Interviewer: The target is a Spy/CpxP family protein refolding chaperone from Paraburkholderia: MKELHAELKITPAEEDQWAKVADVMRNHAKTVDDLIQRRHDNAQQQNAVENLQSWNEIARANAEGSKAMLDAFSALYTSMPDSQKKLADAAFRPTEAHTK

The starting nanobody is: QVQLVESGGGLVQAGGSLRLSCVVSGSVSFNYYIGWYRQAPGKQRELVAAILALGRTLYVDSVKGRFTISKDNAKKTVYLQMNSLKPEDTADYFCNLLNPFFPDLDVWGQGTQVTVSS

A model of the two together, with the target as the first chain:
């Protein structure tokens, strides 16, 4: 989160909108970390259906977190000057390096 | 673009120690999930240790208490300290970064071989 704040060059005027984006990222990280921990802790005790349920919970949490991120970041992005939008565009651009 | 380079593997006697390093290069804008995985000949790749997005660590039971995963954000390096090594730890070791918002952007290194002799 601190690295993204610096990379986007968030201004003092943008800090309130940035705080909402940061809260979304923090809440998403906590939700998914807790789910991954539970899946790890239960891995040897779950049947096939329970394993699929655990994976489904993580998939749903990721979908919800992505939606919340879209809503919060769109508000901030709309207020950015063009030079800052270019930094944001680069930060969110997918990397090419898919290996294996 | 993010790239990973592992190092620190080698041949070691049982009971010995090694420290694996994974240097991360490129722009890192998000909290990645960080993992060390291993693959022994004829076996599937398995998770060894992970650092979750908020810093909690996980270990597979067979290495718990012997291996420690850590990171140095200033050096953009992830470590796996391996103590009390056993012959069954012999494998290729890979580091991995998984992006929580773009799941098609996971990154793997080329691996480093660890061989533990009895």
């Amino acid at each position: 989160m601190k690295e993204l704040h610096a990379e986007l060059k968030i201004t003092p005027a943008e800090e309130d909108q940035w705080a909402k984006v940061a809260d979304v990222m923090r809440n998403h990280a906590k939700t998914v970390d807790d789910l991954i921990q539970r899946r790890h802790d239960n891995a040897q005790q779950q049947n096939a259906v329970e394993n699929l349920q655990s994976w489904n919970e993580i998939a749903r949490a990721n979908a919800e977190g992505s939606k919340a991120m879209l809503d919060a970041f769109s508000a901030l992005y709309t207020s950015m000057p063009d030079s800052q939008k270019k930094l944001a565009d680069a930060a969110f651009r997918p990397t090419e390096a898919h290996t294996k | 673009q993010v790239q990973l380079v592992e190092s620190g593997g080698g041949l070691v006697q049982a009971g010995g120690s090694l420290r694996l390093s994974c240097v991360v290069s490129g722009s890192v804008s998000f909290n990645y999930y960080i993992g060390w995985y291993r693959q022994a000949p004829g076996k599937q790749r398995e998770l060894v240790a992970a650092i979750l997005a908020l810093g909690r660590t996980l270990y597979v039971d067979s290495v718990k208490g012997r291996f420690t995963i850590s990171k140095d954000n200033a050096k953009k390096t992830v470590y796996l300290q391996m103590n009390s090594l056993k012959p069954e730890d012999t494998a290729d070791y890979f580091c991995n970064l998984l992006n929580p918002f773009f799941p098609d952007l996971d990154v793997w290194g080329q691996g480093t071989q660890v061989t533990v002799s009895s």

Designer: All structures here, and all verdicts on whether a mutation helps, hurts or leaves binding alone, are computed rather than measured.

Interviewer: Numbering sequentially along each chain, the first trial is D106N in the binder's CDR3. What happens?

Designer: The modelled interface is about the same, so the starting design remains the baseline. Asp106 only grazes target Ala97 and His98, and the neutral asparagine makes no lasting contact. This peripheral charge seems to matter little.

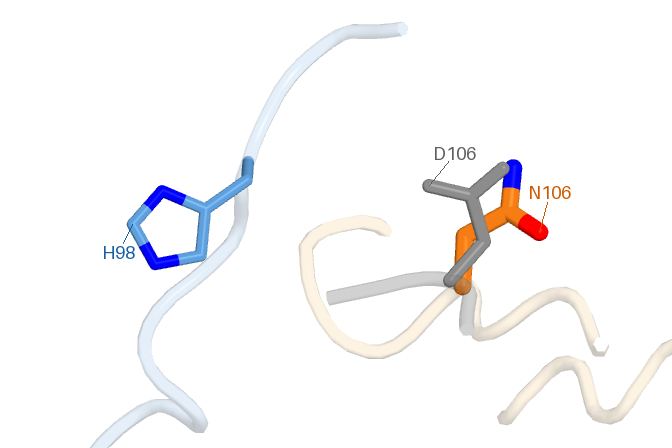
D106N near target His98, with the old side chain gray, the new one orange and target residues blue. Dashes in these pictures mark polar contacts in a single prediction; some don't hold up in repeat predictions, and the text doesn't count them.

Interviewer: What about Y33A in CDR1?

Designer: It is level by the score and is not kept. Tyr33 rests against target Val32 and Ile36, while alanine hardly reaches Ile36. The binder shifts, losing contact with target Phe92, but its Leu98 now meets target Ile36 and its Asn99 hydrogen-bonds to target Asn62, which may compensate.

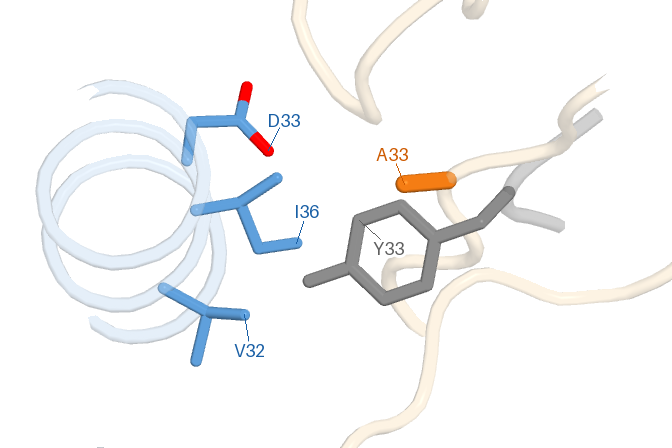
Y33A with target Val32, Asp33 and Ile36.

Interviewer: And L54H in CDR2?

Designer: The modelled interface deteriorates sharply. Leu54 lies against target Ala29 and Lys30, and its backbone hydrogen-bonds to target Asp33. With histidine, no reliable pose emerges. A polar ring probably suits alanine's methyl and lysine's hydrocarbon stem less well than leucine does.

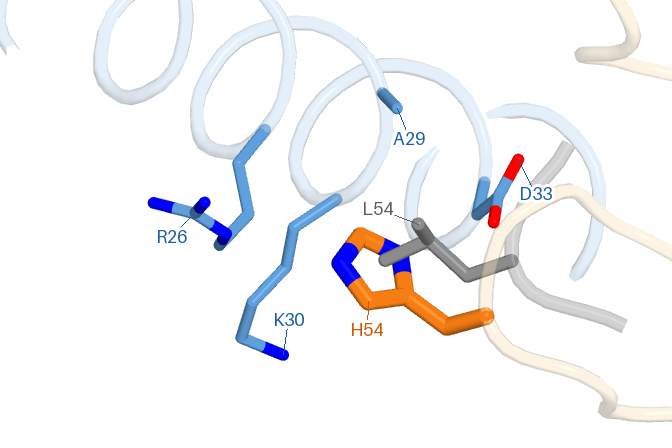
L54H with target Arg26, Ala29, Lys30 and Asp33.

Interviewer: How does A53V+L105D+D106N, spanning CDR2 and CDR3, fare?

Designer: It is superior by the score and becomes the baseline. Val53 keeps the backbone hydrogen bond to target Asp33 and adds packing against target Ala29. Leu105 leaned on target Pro94, Thr95 and His98; aspartate retains Pro94 and hydrogen-bonds to Thr95's side chain and backbone. Binder Asn106 makes no stable contact. The new packing and hydrogen bonds may both help, but neither is isolated.

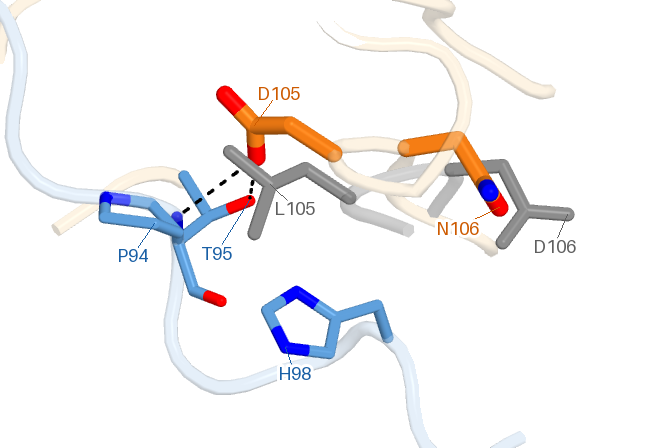
L105D+D106N with target Pro94, Thr95 and His98.

Interviewer: What comes of S27L+N31W+N106A, in CDR1 and CDR3?

Designer: It is inferior by the score. Leu27 replaces serine's hydrogen bond to target Glu7 with packing. Trp31 covers target Met1, Met25 and Ala29, where asparagine only brushed Met1 and Glu3, and binder Ala106 stays uninvolved. Binder Ser29 loses its backbone hydrogen bond with target Leu4. The lost bonds may outweigh the added packing, though no single mutation can be blamed.

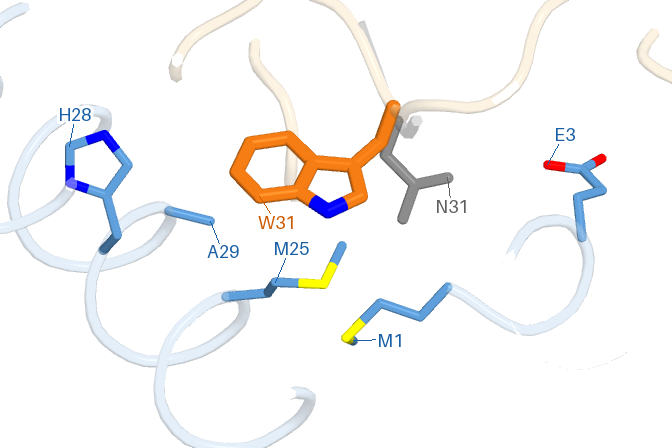
N31W with target Met1, Glu3, Met25, His28 and Ala29.

Interviewer: And N31G alone?

Designer: The modelled interface deteriorates. Asparagine's faint contacts with target Met1 and Glu3 vanish, as do binder Pro100's backbone hydrogen bond to target His28 and binder Val107's packing against target Thr95. Glycine's flexibility may unsettle CDR1 and its neighbours.

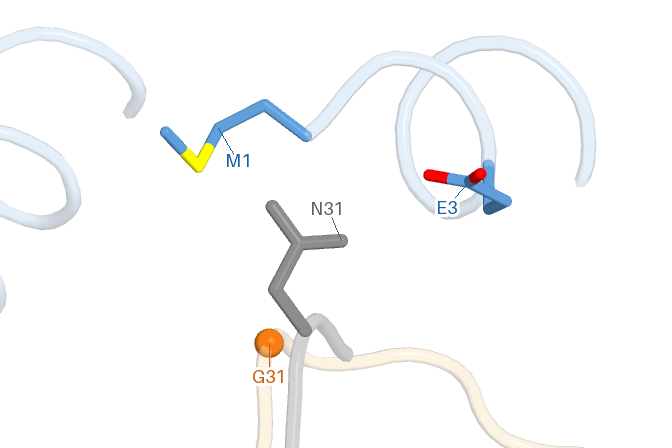
N31G with target Met1 and Glu3.

Interviewer: What does Y59W do in CDR2?

Designer: By the score, it is inferior. Both residues hydrogen-bond to target His40 through the backbone, so the local contact does not explain it. Farther away, binder Pro100 loses its bond to target His28, and binder Phe102 leaves target Phe92.

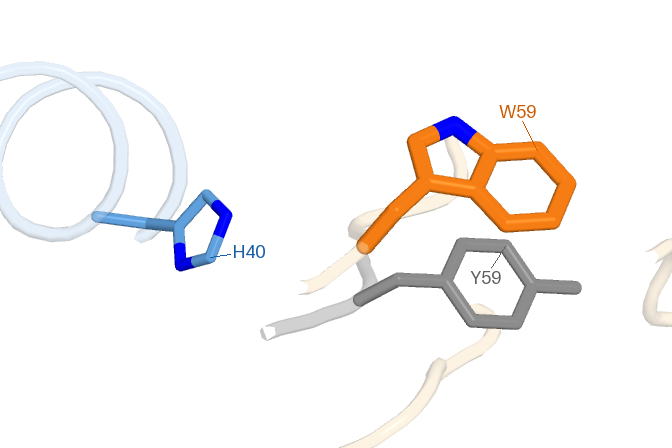
Y59W with target His40.

Interviewer: How about N31L+L52V+D104G, one in each CDR?

Designer: The modelled interface deteriorates greatly, and the binder cannot be placed with confidence. In the baseline, Leu52 sits against target Asp33 and Ile36, whereas binder Asn31 scarcely touches the target and Asp104 has no steady partner. Shortening Leu52 is a plausible cause, but the effects cannot be separated.

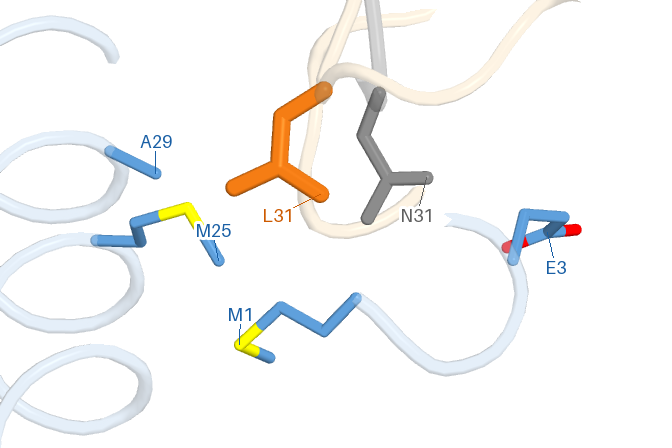
N31L with target Met1, Glu3, Met25 and Ala29.

Interviewer: And S27H in CDR1?

Designer: The modelled interface holds steady, and serine stays. Histidine preserves the hydrogen bond to target Glu7 and also packs against it, while binder Ser29 loses its backbone bond with target Leu4. The gain and loss may cancel.

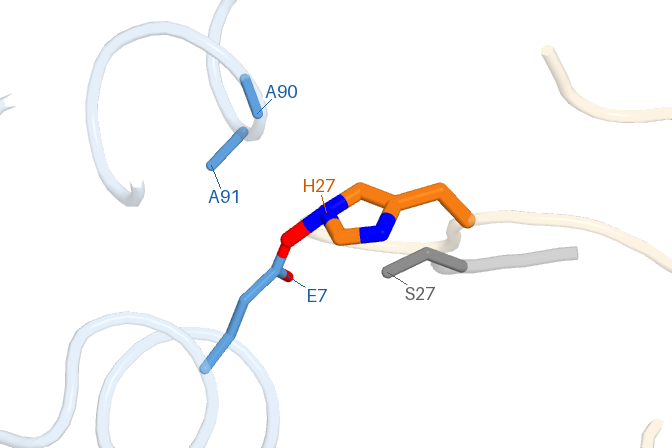
S27H with target Glu7, Ala90 and Ala91.

Interviewer: What follows from V53A+L98R+D105L, in CDR2 and CDR3?

Designer: This variant is inferior by the score. Ala53 gives up packing against target Ala29, and Leu105 merely skims target Thr95, without aspartate's hydrogen bonds. Binder residue 98 has no steady contact as either leucine or arginine. Undoing two earlier mutations probably costs something, though the arginine could contribute.

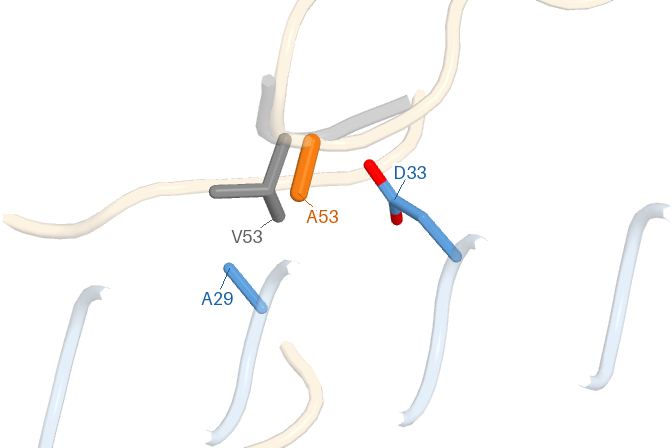
V53A with target Ala29 and Asp33.

Interviewer: What about Y33T in CDR1?

Designer: The modelled interface deteriorates. In this baseline, Tyr33 hydrogen-bonds to target Asp33 and rests on target Ile36; threonine does neither. Alanine was tolerated earlier, but in a different background and with a shifted pose, so losing the ring may be costly only when nothing compensates.

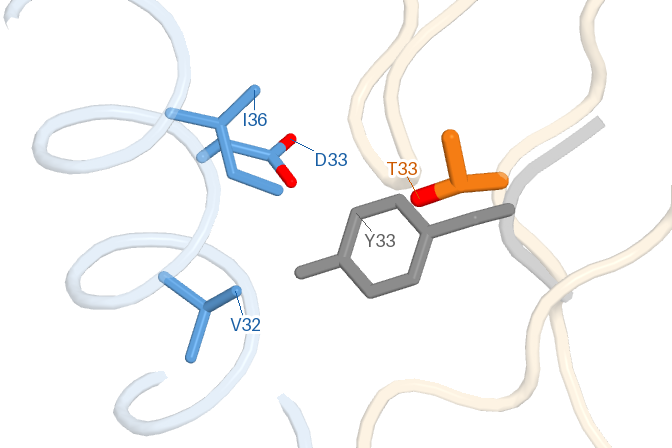
Y33T with target Val32, Asp33 and Ile36.

Interviewer: And S29L, in the same loop?

Designer: The modelled interface improves, making this the baseline. Serine hydrogen-bonded to target Glu7 and, backbone to backbone, to target Leu4. Leucine instead nestles among target Glu3, Leu4, Glu7 and Ala91. Burying their nonpolar surfaces, including the glutamate stems, appears to be worth more than those bonds.

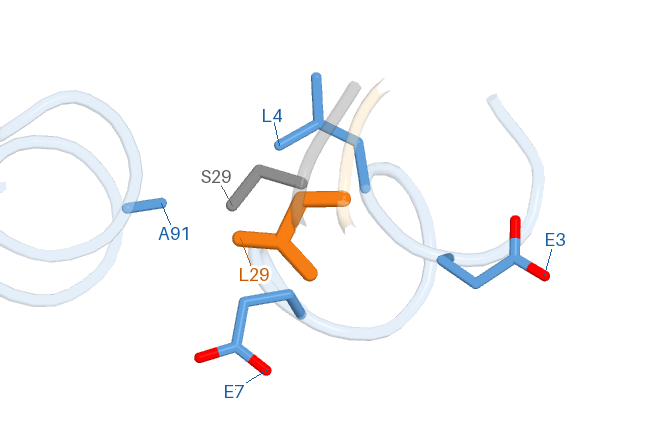
S29L with target Glu3, Leu4, Glu7 and Ala91.

Interviewer: How does N31G fare on this baseline?

Designer: Again it is inferior by the score. A light touch on target Met1 disappears, yet binder Phe101 gains target Val24, and binder Asp105 regains target Pro94 and Thr95. The contacts do not explain the result; a loosened loop would fit both glycine trials.

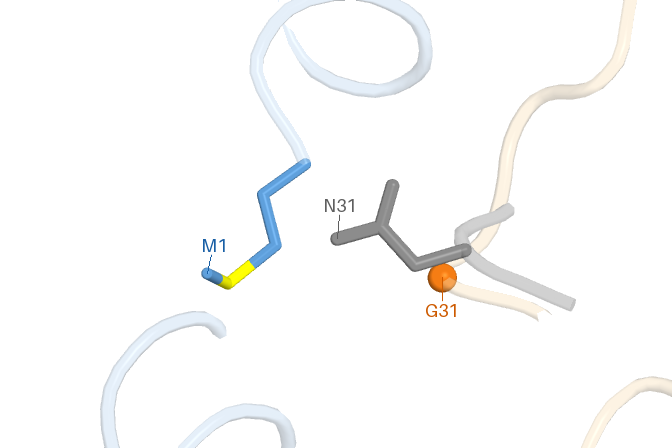
N31G with target Met1.

Interviewer: What does L52W do in CDR2?

Designer: The modelled interface deteriorates severely. Leucine fits against target Asp33 and Ile36, while tryptophan yields no dependable pose. Its large, rigid ring probably cannot fit where the binder meets this helix.

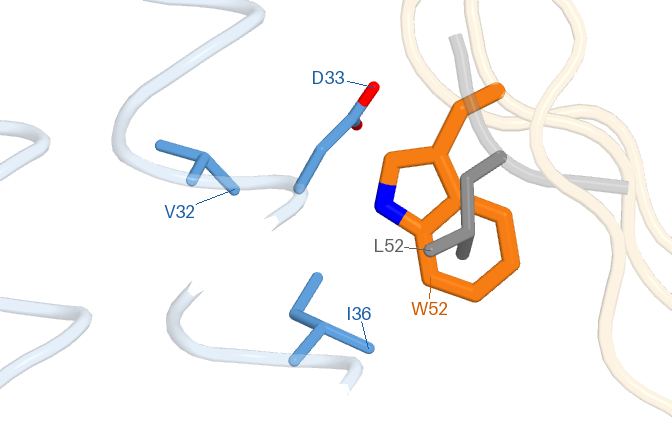
L52W with target Val32, Asp33 and Ile36.

Interviewer: And L29F+L52F+R56A, across CDR1 and CDR2?

Designer: It is far inferior by the score, with no trustworthy pose. Rings replace the leucines facing target Leu4 and Ile36, and alanine removes Arg56's salt bridge with target Asp34 and packing against target Gln37. Crowding, the lost charge pair or both could be responsible.

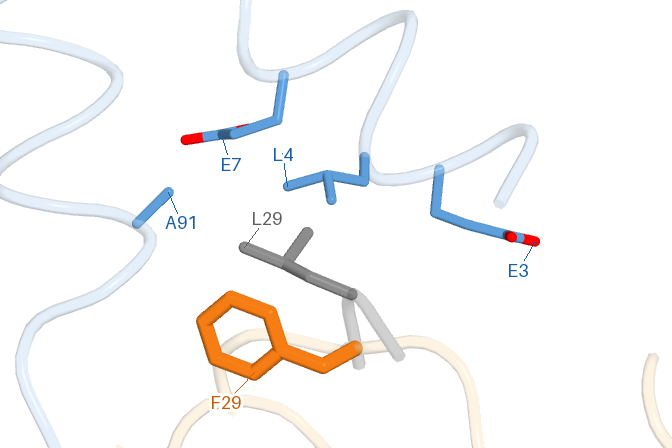
L29F laid onto the earlier design's pose, with target Glu3, Leu4, Glu7 and Ala91.

Interviewer: What about L58E in CDR2?

Designer: The modelled interface deteriorates steeply. Leu58 lies against target Gln37 and His40, and with glutamate the binder has no convincing placement. Partly burying a charge in place of a hydrophobic side chain is likely costly.

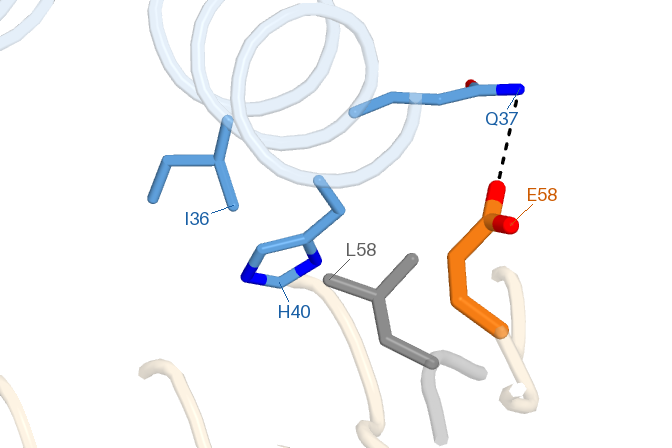
L58E with target Ile36, Gln37 and His40.

Interviewer: And L29I+L52G+F102Y, one in each CDR?

Designer: It is much inferior by the score, and its pose is uncertain. Isoleucine changes the branching beside target Leu4, glycine removes the side chain facing target Asp33 and Ile36, and tyrosine adds a hydroxyl near target Phe92. Every variant altering binder Leu52 fares badly, which makes glycine a suspect, but only tryptophan was tried there alone.

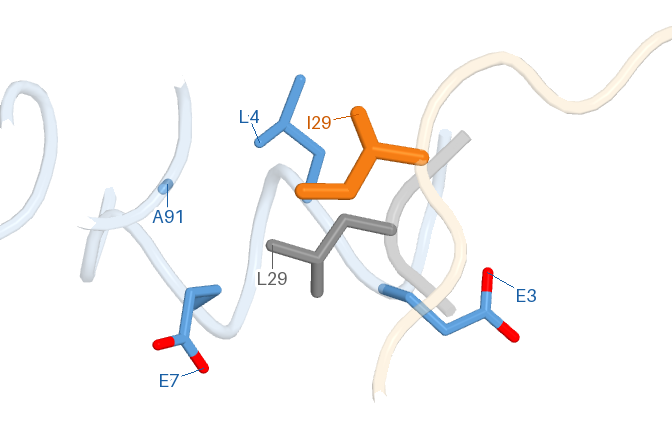
L29I laid onto the earlier design's pose, with target Glu3, Leu4, Glu7 and Ala91.

Interviewer: Which design is best overall?

Designer: The one carrying S29L+A53V+L105D+D106N. It is far superior to the start by the score, and its interface is predicted with confidence: QVQLVESGGGLVQAGGSLRLSCVVSGSVLFNYYIGWYRQAPGKQRELVAAILVLGRTLYVDSVKGRFTISKDNAKKTVYLQMNSLKPEDTADYFCNLLNPFFPDDNVWGQGTQVTVSS

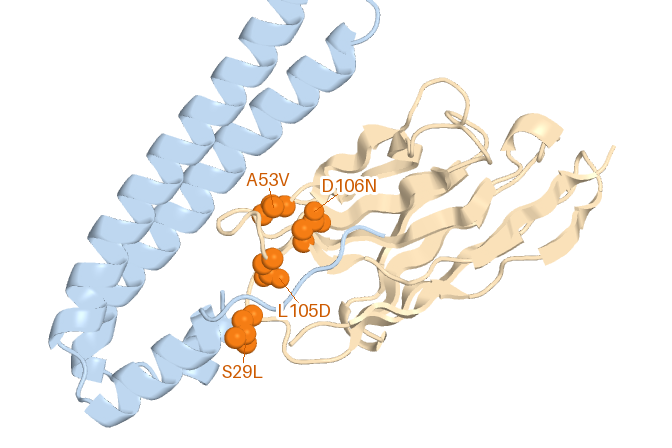
The whole final complex, with the target pale blue, the binder pale orange and side chains that differ from the start as orange spheres.

Interviewer: What does this target want from a binder?

Designer: The predictions favor medium-sized aliphatic side chains against its helices. Binder Leu29 covers the patch around target Leu4 and Ala91, while binder Leu52, Val53, Leu54 and Leu58 follow the target helix from Ala29 to His40. Polar contacts accompany them: target Asp33 takes hydrogen bonds from binder Tyr33 and the CDR2 backbone, and target Asp34 pairs with binder Arg56.

Aromatics complete the modelled interface, with binder Phe30 and Phe102 against target Phe92, and binder Phe101 against target Met25, His28 and Met69, though none is tested alone. Binder Asp105 is favored only as part of a combination, and its hydrogen bonds do not persist in the final model.

On the binder, the predictions favor keeping leucine at 52 and avoiding histidine at 54, glutamate at 58, glycine at 31, threonine at 33 and tryptophan at 59.